Biochemist: The starting design is an 83-residue minibinder against the bacterial large ribosomal subunit protein uL29. How does it sit?

Target: MKVKDMRALDSKGLQSKLDELLEQKFTLRMQIATGQQGNHAALRDAKRTIARVKTIMNEKVNEKVRGEA

Starting design: SPGKRRELLEILRRAAAEAKTEAEQKAFEALRNFGKARFAGDPDADDQLEDLQDFRRMRGVKSPELDRLLRLVRREGDDDDDQ

Modelled complex:
């Protein structure tokens, strides 16, 4: 998902996407821990995407608090 | 101490095996993995803890035993036991 697509989501859409990514990250981590051939690149990518979503969510919160339109 | 750390990891293994739900089982397994990472000094341990807490929130895992064991794992990882 591209950054522009994330910025198009409202706060509820961003939270839903964040929860989806967090579930995916948990699953990937558990697969690695059980000795299956884990996809470490996918885990790293999930971490980066989650960080990006959280940054955009924080931008929207800060924008609302300051009252900027 | 190394002996207490090994005991905690074994307690977590049993708790996962005896868990009432799949979500609780996974939460205890994740806590055990966090404990192993924290005791080994793995810098990824904090991220594993965050994953566990997010999983608990999303799946509604409410377990006093999990809370107690999490506190014990964190305490054994802080060097307080060896100070």
């Amino acid at each position: 998902m591209k950054v522009k697509d994330m910025r198009a989501l409202d706060s509820k859409g961003l939270q839903s996407k964040l929860d989806e990514l967090l579930e995916q990250k948990f699953t990937l981590r558990m697969q690695i821990a059980t000795g299956q051939q884990g996809n470490h690149a996918a885990l790293r990518d999930a971490k980066r995407t989650i960080a990006r979503v959280k940054t955009i969510m924080n931008e929207k919160v800060n924008e609302k608090v300051r009252g900027e339109a | 101490s190394p002996g207490k750390r090994r005991e905690l990891l074994e307690i977590l293994r049993r708790a996962a095996a005896e868990a009432k739900t799949e979500a609780e089982q996974k939460a205890f397994e994740a806590l055990r993995n966090f404990g192993k990472a924290r005791f080994a000094g793995d810098p990824d341990a904090d991220d594993q803890l965050e994953d566990l807490q997010d999983f608990r929130r999303m799946r509604g895992v409410k377990s006093p035993e999990l809370d107690r064991l999490l506190r014990l794992v964190r305490r054994e990882g802080d060097d307080d036991d060896d100070q």

Structural biologist: All the structures and binding changes here are computed predictions, not observations. The binder's second helix lays K26 and A30 against target F26, and E29 against target M30. On its third helix, D44, D47 and D51 form salt bridges with a basic patch, target K25, R29 and K47. Farther along, F55 meets target F26, while R57 and R59 pair with target D19 and E23.

Biochemist: Each step starts from the best design so far, the parent. Should I prioritize A30L with F55Y?

Structural biologist: No, predicted binding falls sharply. L30 still touches target F26, but Y55 leaves that ring and only grazes target E23. Crowding by leucine or a poor fit for tyrosine's hydroxyl could be responsible.

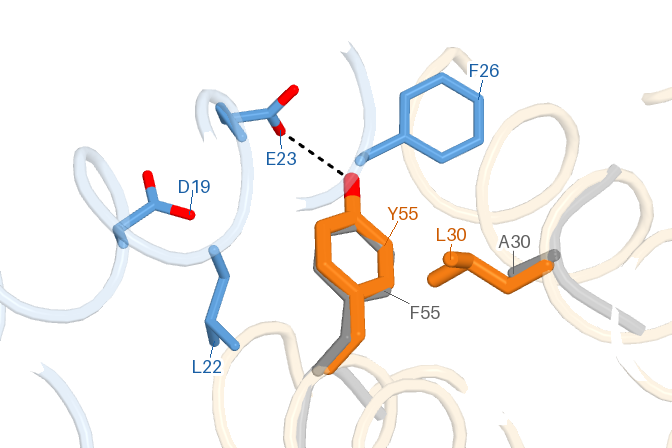
A30L and F55Y near target D19, L22, E23 and F26, with the old binder laid onto the new pose, old side chains gray, new ones orange and target residues blue. Here and below, any dashes link polar atoms that lie close in one sampled model; some don't hold up in repeat predictions, and the text doesn't count them.

Biochemist: Which binds more tightly, the parent or E29F with D51W?

Structural biologist: The parent, by a wide predicted margin. Its E29 touches target M30, and its D51 pairs with target K25 and R29. Tryptophan cannot supply that charge, a plausible cause, though the variant has no reliable pose to inspect.

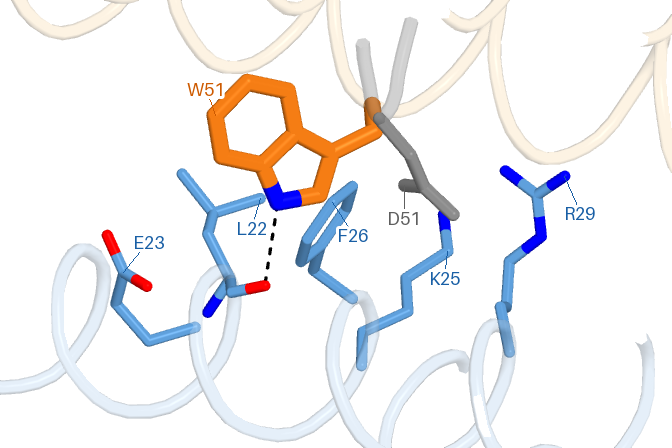
D51W with target L22, E23, K25, F26 and R29.

Biochemist: In which direction do K26V and E29I push binding?

Structural biologist: Downward, in the prediction. V26 and I29 touch target F26 and M30, as their predecessors do, so the contacts don't explain it. Both new residues branch near the backbone, which may suit the helix less well.

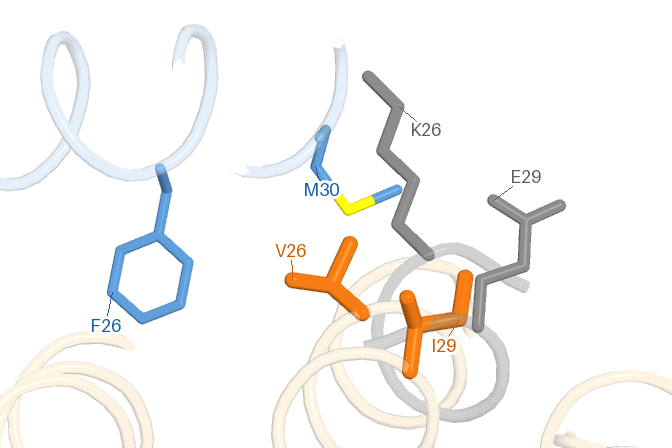
K26V and E29I beside target F26 and M30.

Biochemist: Is K26R with D47E worth prioritizing?

Structural biologist: No, modelled binding falls. R26 stays on target F26, and E47 keeps the salt bridges to target K25, R29 and K47 while lying against those side chains. Binder E50 loses its bridge to target K54, perhaps reflecting a shifted fit.

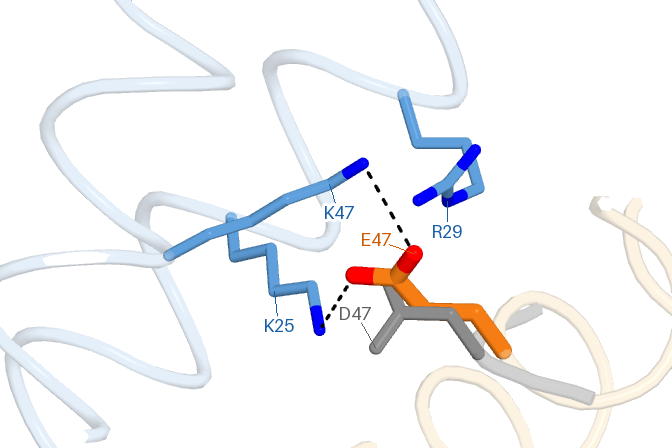
D47E with target K25, R29 and K47.

Biochemist: How does D44G with D51E compare with the parent?

Structural biologist: The parent is predicted to bind far more tightly, and the variant cannot be placed with confidence. Glycine removes the acid that pairs with target R29 and K47. Glutamate keeps the charge at 51 but might overreach target K25 and R29.

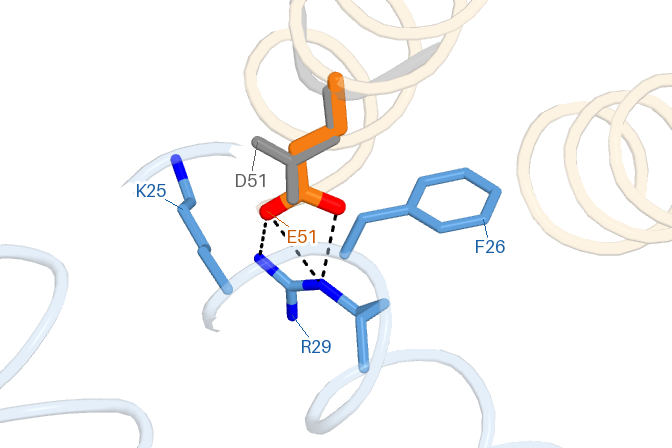
D51E near target K25, F26 and R29.

Biochemist: Which way do D54N and R59K move binding?

Structural biologist: Upward, by prediction, so both replacements enter the parent. N54 still rests on target L22, and K59 preserves the salt bridge to target E23. A neutral amide may sit beside leucine more comfortably than an acid, but neither replacement is tested alone.

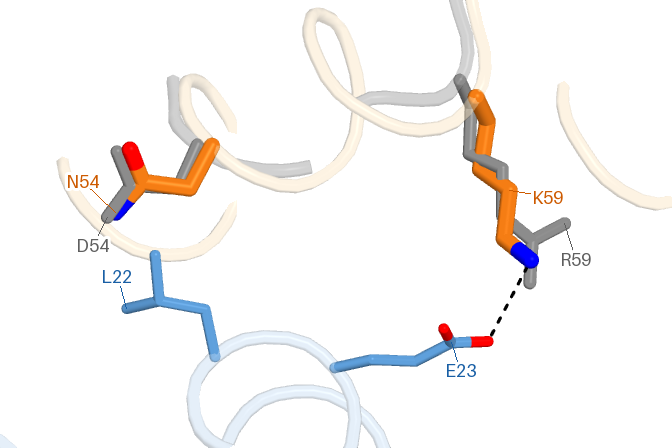
D54N and R59K beside target L22 and E23.

Biochemist: Should K26M with D51Q be high on my list?

Structural biologist: No, expected binding drops steeply. Without a dependable pose, I can't say whether M26 keeps the contact with target F26. Glutamine is polar but uncharged, so losing the salt bridges to target K25 and R29 is a likely cost.

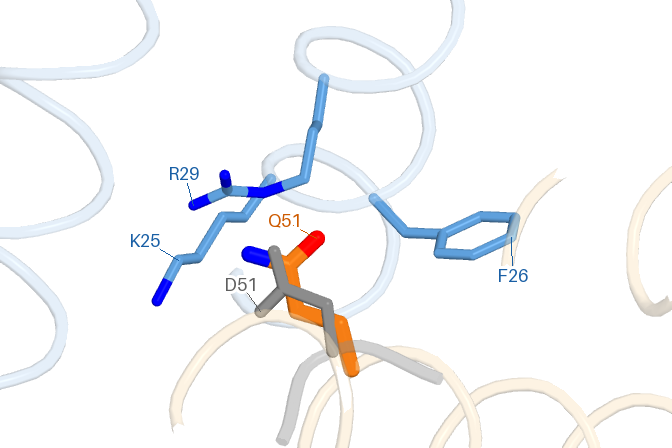
D51Q with target K25, F26 and R29.

Biochemist: Between the parent and K26E with K59F, which holds tighter?

Structural biologist: The parent, by a large computed margin. E26 remains against target F26, while F59 touches target E23 without lysine's salt bridge, and binder M58 loses contact with that glutamate. Leaving the acid beside an uncharged ring may be costly.

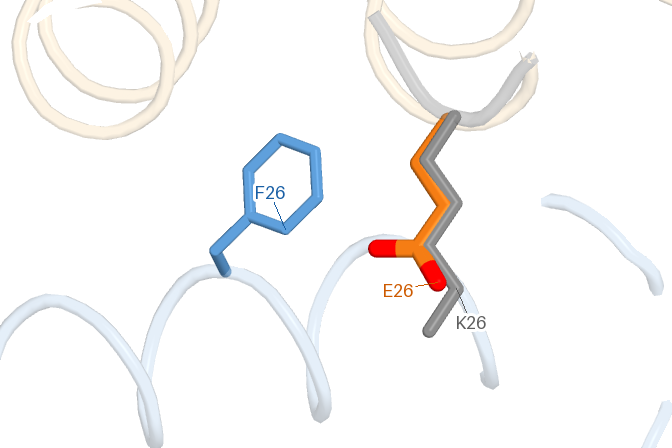
K26E beside target F26.

Biochemist: Where do Q48M and M58I take binding?

Structural biologist: Upward in the model, and both are carried forward. M48 lies against target R29 as glutamine does, and may better suit arginine's hydrocarbon stem. I58 keeps target D19 but gives up methionine's contacts with target L22 and E23, so the gain has no clear explanation in the contacts.

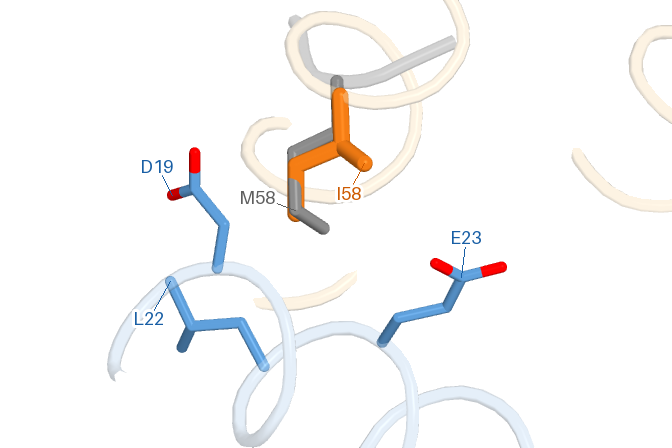
M58I with target D19, L22 and E23.

Biochemist: Would you prioritize F55I with K59A?

Structural biologist: No, predicted binding is much weaker. I55 still reaches target F26, but without an aromatic ring, and A59 loses the salt bridge to target E23. Binder I58 now touches that glutamate, though it offers no charge. Either loss could matter.

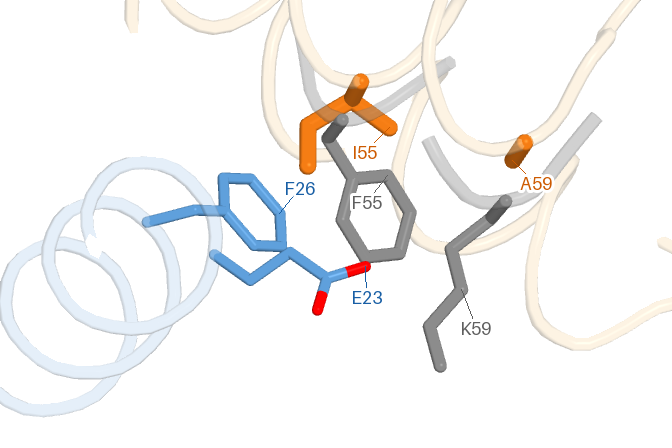
F55I and K59A near target E23 and F26.

Biochemist: Which is the tighter binder, K26R with I58Q or the parent?

Structural biologist: The parent, according to the prediction. R26 retains target F26, and Q58 trades isoleucine's packing for a hydrogen bond to the backbone of target D19. Binder R57 loses its salt bridge to that same aspartate, possibly outweighing the new bond.

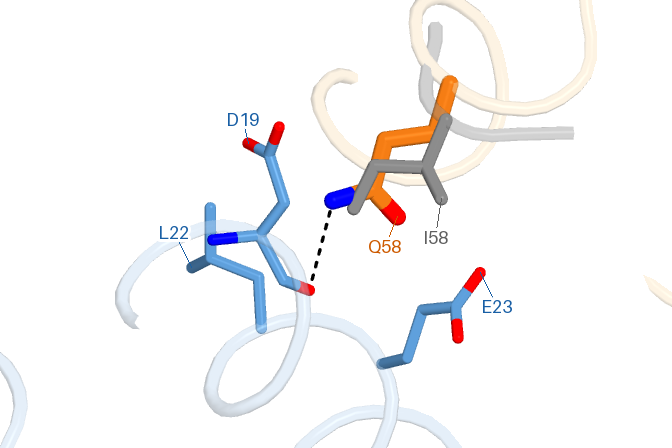
I58Q with target D19, L22 and E23.

Biochemist: In which direction do D44Y and D51Y send binding?

Structural biologist: Far downward, as computed, with no trustworthy pose. The parent's two aspartates together engage target K25, R29 and K47. Bulky, neutral tyrosines presumably match that positive patch poorly.

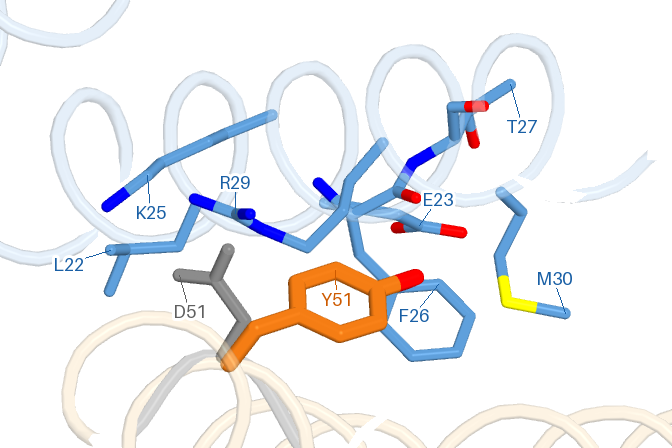
D51Y, with the variant laid onto the earlier design's pose, near target K25, F26, R29 and their neighbors.

Biochemist: Does A30L with R57K deserve priority?

Structural biologist: No, modelled binding falls a long way. Position 30 shifts from target F26 to target M30, and binder K26 also leaves the ring. K57 keeps its charge but loses the bridge to target D19. Leucine's bulk or lysine's shorter reach may be at fault.

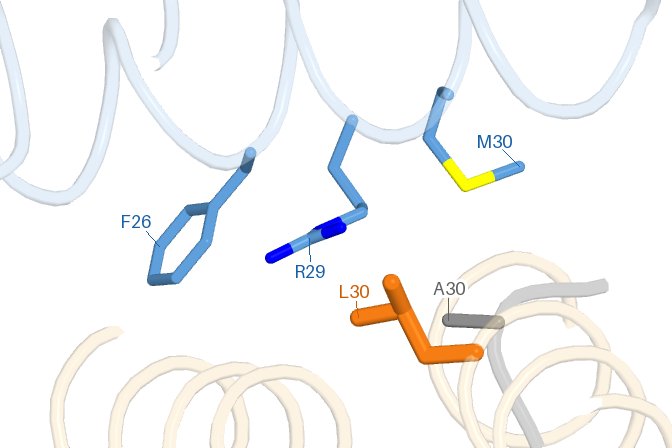
A30L beside target F26, R29 and M30.

Biochemist: Compare K26V plus A30W with the parent. Which binds better?

Structural biologist: The prediction strongly favors the parent. V26 stays on target F26, and W30 spreads from that ring to target R29 and M30, while binder M48 loses the arginine. As with leucine, a larger residue at 30 may disturb its neighbors' fit.

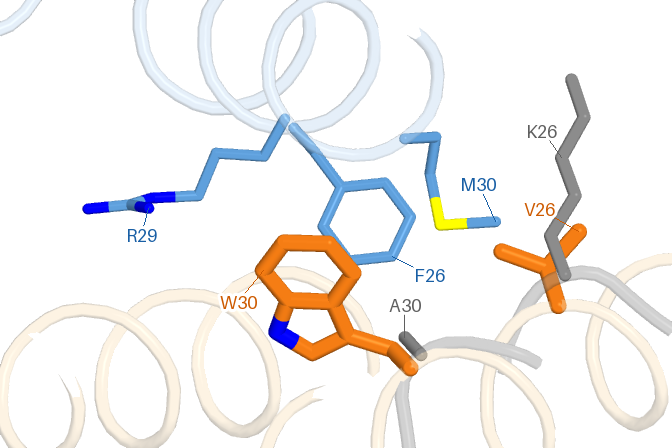
A30W and K26V with target F26, R29 and M30.

Biochemist: What do L52K and R57Y do to binding?

Structural biologist: They lower it greatly in the model, leaving the pose uncertain. Tyrosine cannot reproduce arginine's salt bridge to target D19. L52 only brushes target F26, so a charge there might instead upset the binder's own packing.

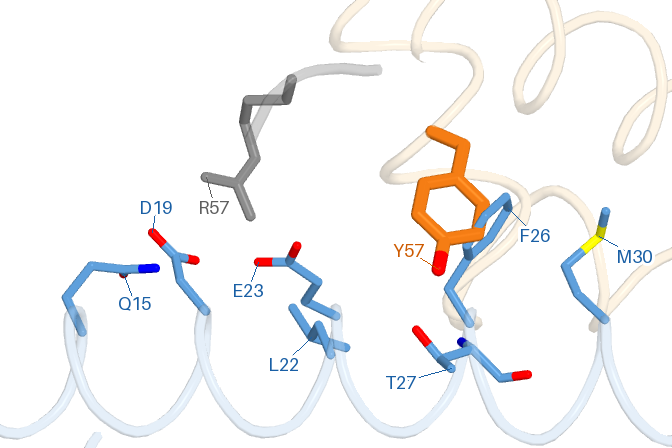
R57Y, with the variant laid onto the earlier design's pose, near target Q15, D19, L22, E23 and their neighbors.

Biochemist: Should I favor making N33W with N54L?

Structural biologist: No, expected binding is far weaker. N33 hardly reaches target M30 and A33, whereas W33 covers target F26, R29 and M30. L54 keeps target L22 and adds target K54. Other contacts form too, but binder E29, D47 and R57 lose target M30, K47 and D19, respectively, suggesting a costly rearrangement.

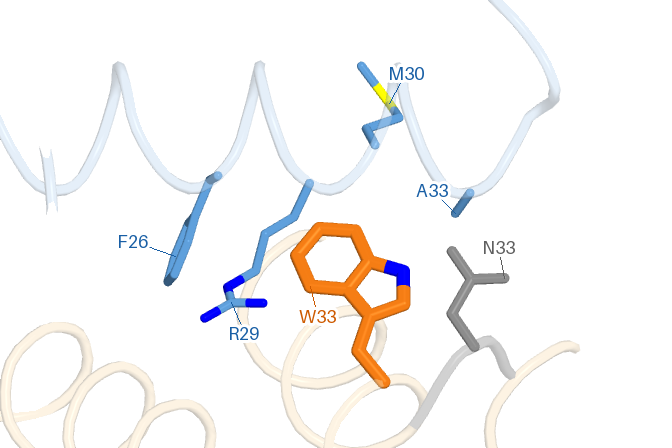
N33W with target F26, R29, M30 and A33.

Biochemist: Which binds more tightly, E24A with N33Y or the parent?

Structural biologist: The variant is predicted to, and it becomes the parent. Y33 settles against target M30, A33 and T34. Binder A30 gains target M30, and binder F34 gains target F26 and R29, although K26 leaves target F26 and D47 loses its bridge to target K47. Position 24 has no steady target contact before or after, so tyrosine's broader packing is the likelier cause, though alanine could help the helix.

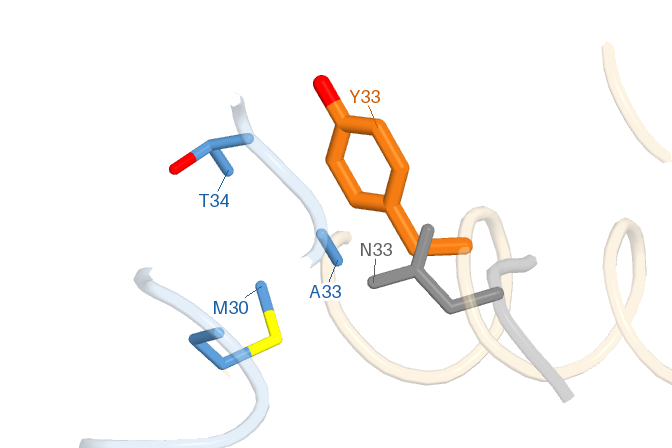
N33Y beside target M30, A33 and T34.

Biochemist: Which way do D44E and D78L push binding?

Structural biologist: Predicted binding stays about level, so the parent stands. E44 keeps the bridges to target R29 and K47, suggesting room for either acid. Neither residue at 78 steadily engages the target, and binder E29 loses target M30 with little apparent cost.

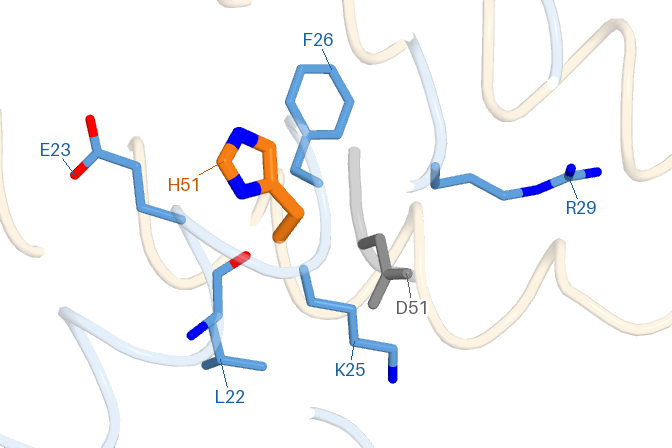
D51H with target L22, E23, K25, F26 and R29.

Biochemist: That skips a step which comes just before it, from the same parent. Should I prioritize D51H with I58K?

Structural biologist: No, predicted binding falls sharply, with no reliable pose. Histidine cannot replace the negative charge facing target K25 and R29, and whether K58 keeps isoleucine's contact with target D19 is unknown. The parent therefore passes unchanged into the D44E and D78L step.

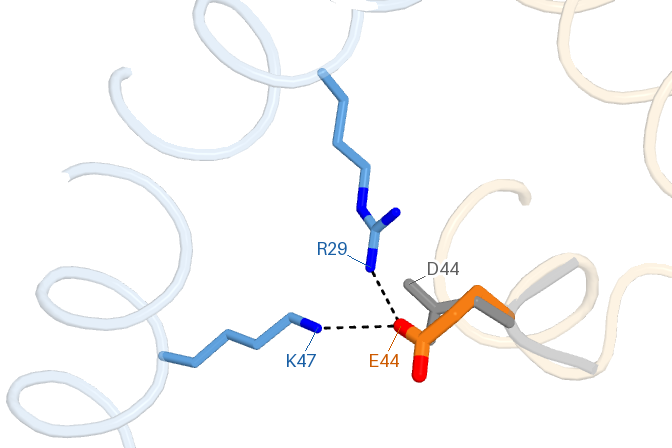
D44E with target R29 and K47.

Biochemist: Which design comes out best overall?

Structural biologist: The one carrying E24A, N33Y, Q48M, D54N, M58I and R59K. It is predicted to bind far better than the start, with a confidently modelled interface.

Final design: SPGKRRELLEILRRAAAEAKTEAAQKAFEALRYFGKARFAGDPDADDMLEDLQNFRRIKGVKSPELDRLLRLVRREGDDDDDQ

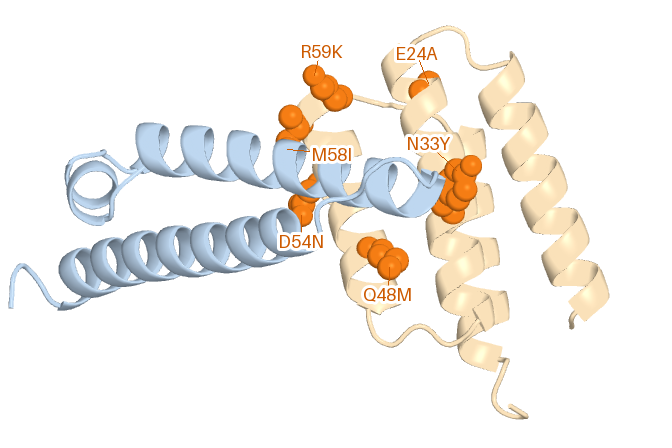
The final complex, with the target pale blue, the binder pale orange and side chains that differ from the start as orange spheres.

Biochemist: What does this target want from a binder?

Structural biologist: The predictions favor matched charges around a hydrophobic center. Acids at binder 44, 47 and 51 face target K25, R29 and K47, and every pair that replaces D51 fares far worse, even with glutamate there. Toward the other end of that helix, they favor R57 for target D19 and a positive residue at 59 for target E23.

Around target F26 and M30, they favor a small A30 and aromatic F34 and F55, with Y33 extending to target A33 and T34. Uncharged M48, N54 and I58 complete the surface against target R29, L22 and D19.

Because the replacements come in pairs, individual effects remain inferences. Still, the predictions argue against enlarging binder 30, stripping the charge from 51, 57 or 59, or adding bulk that gains contacts at the expense of existing salt bridges.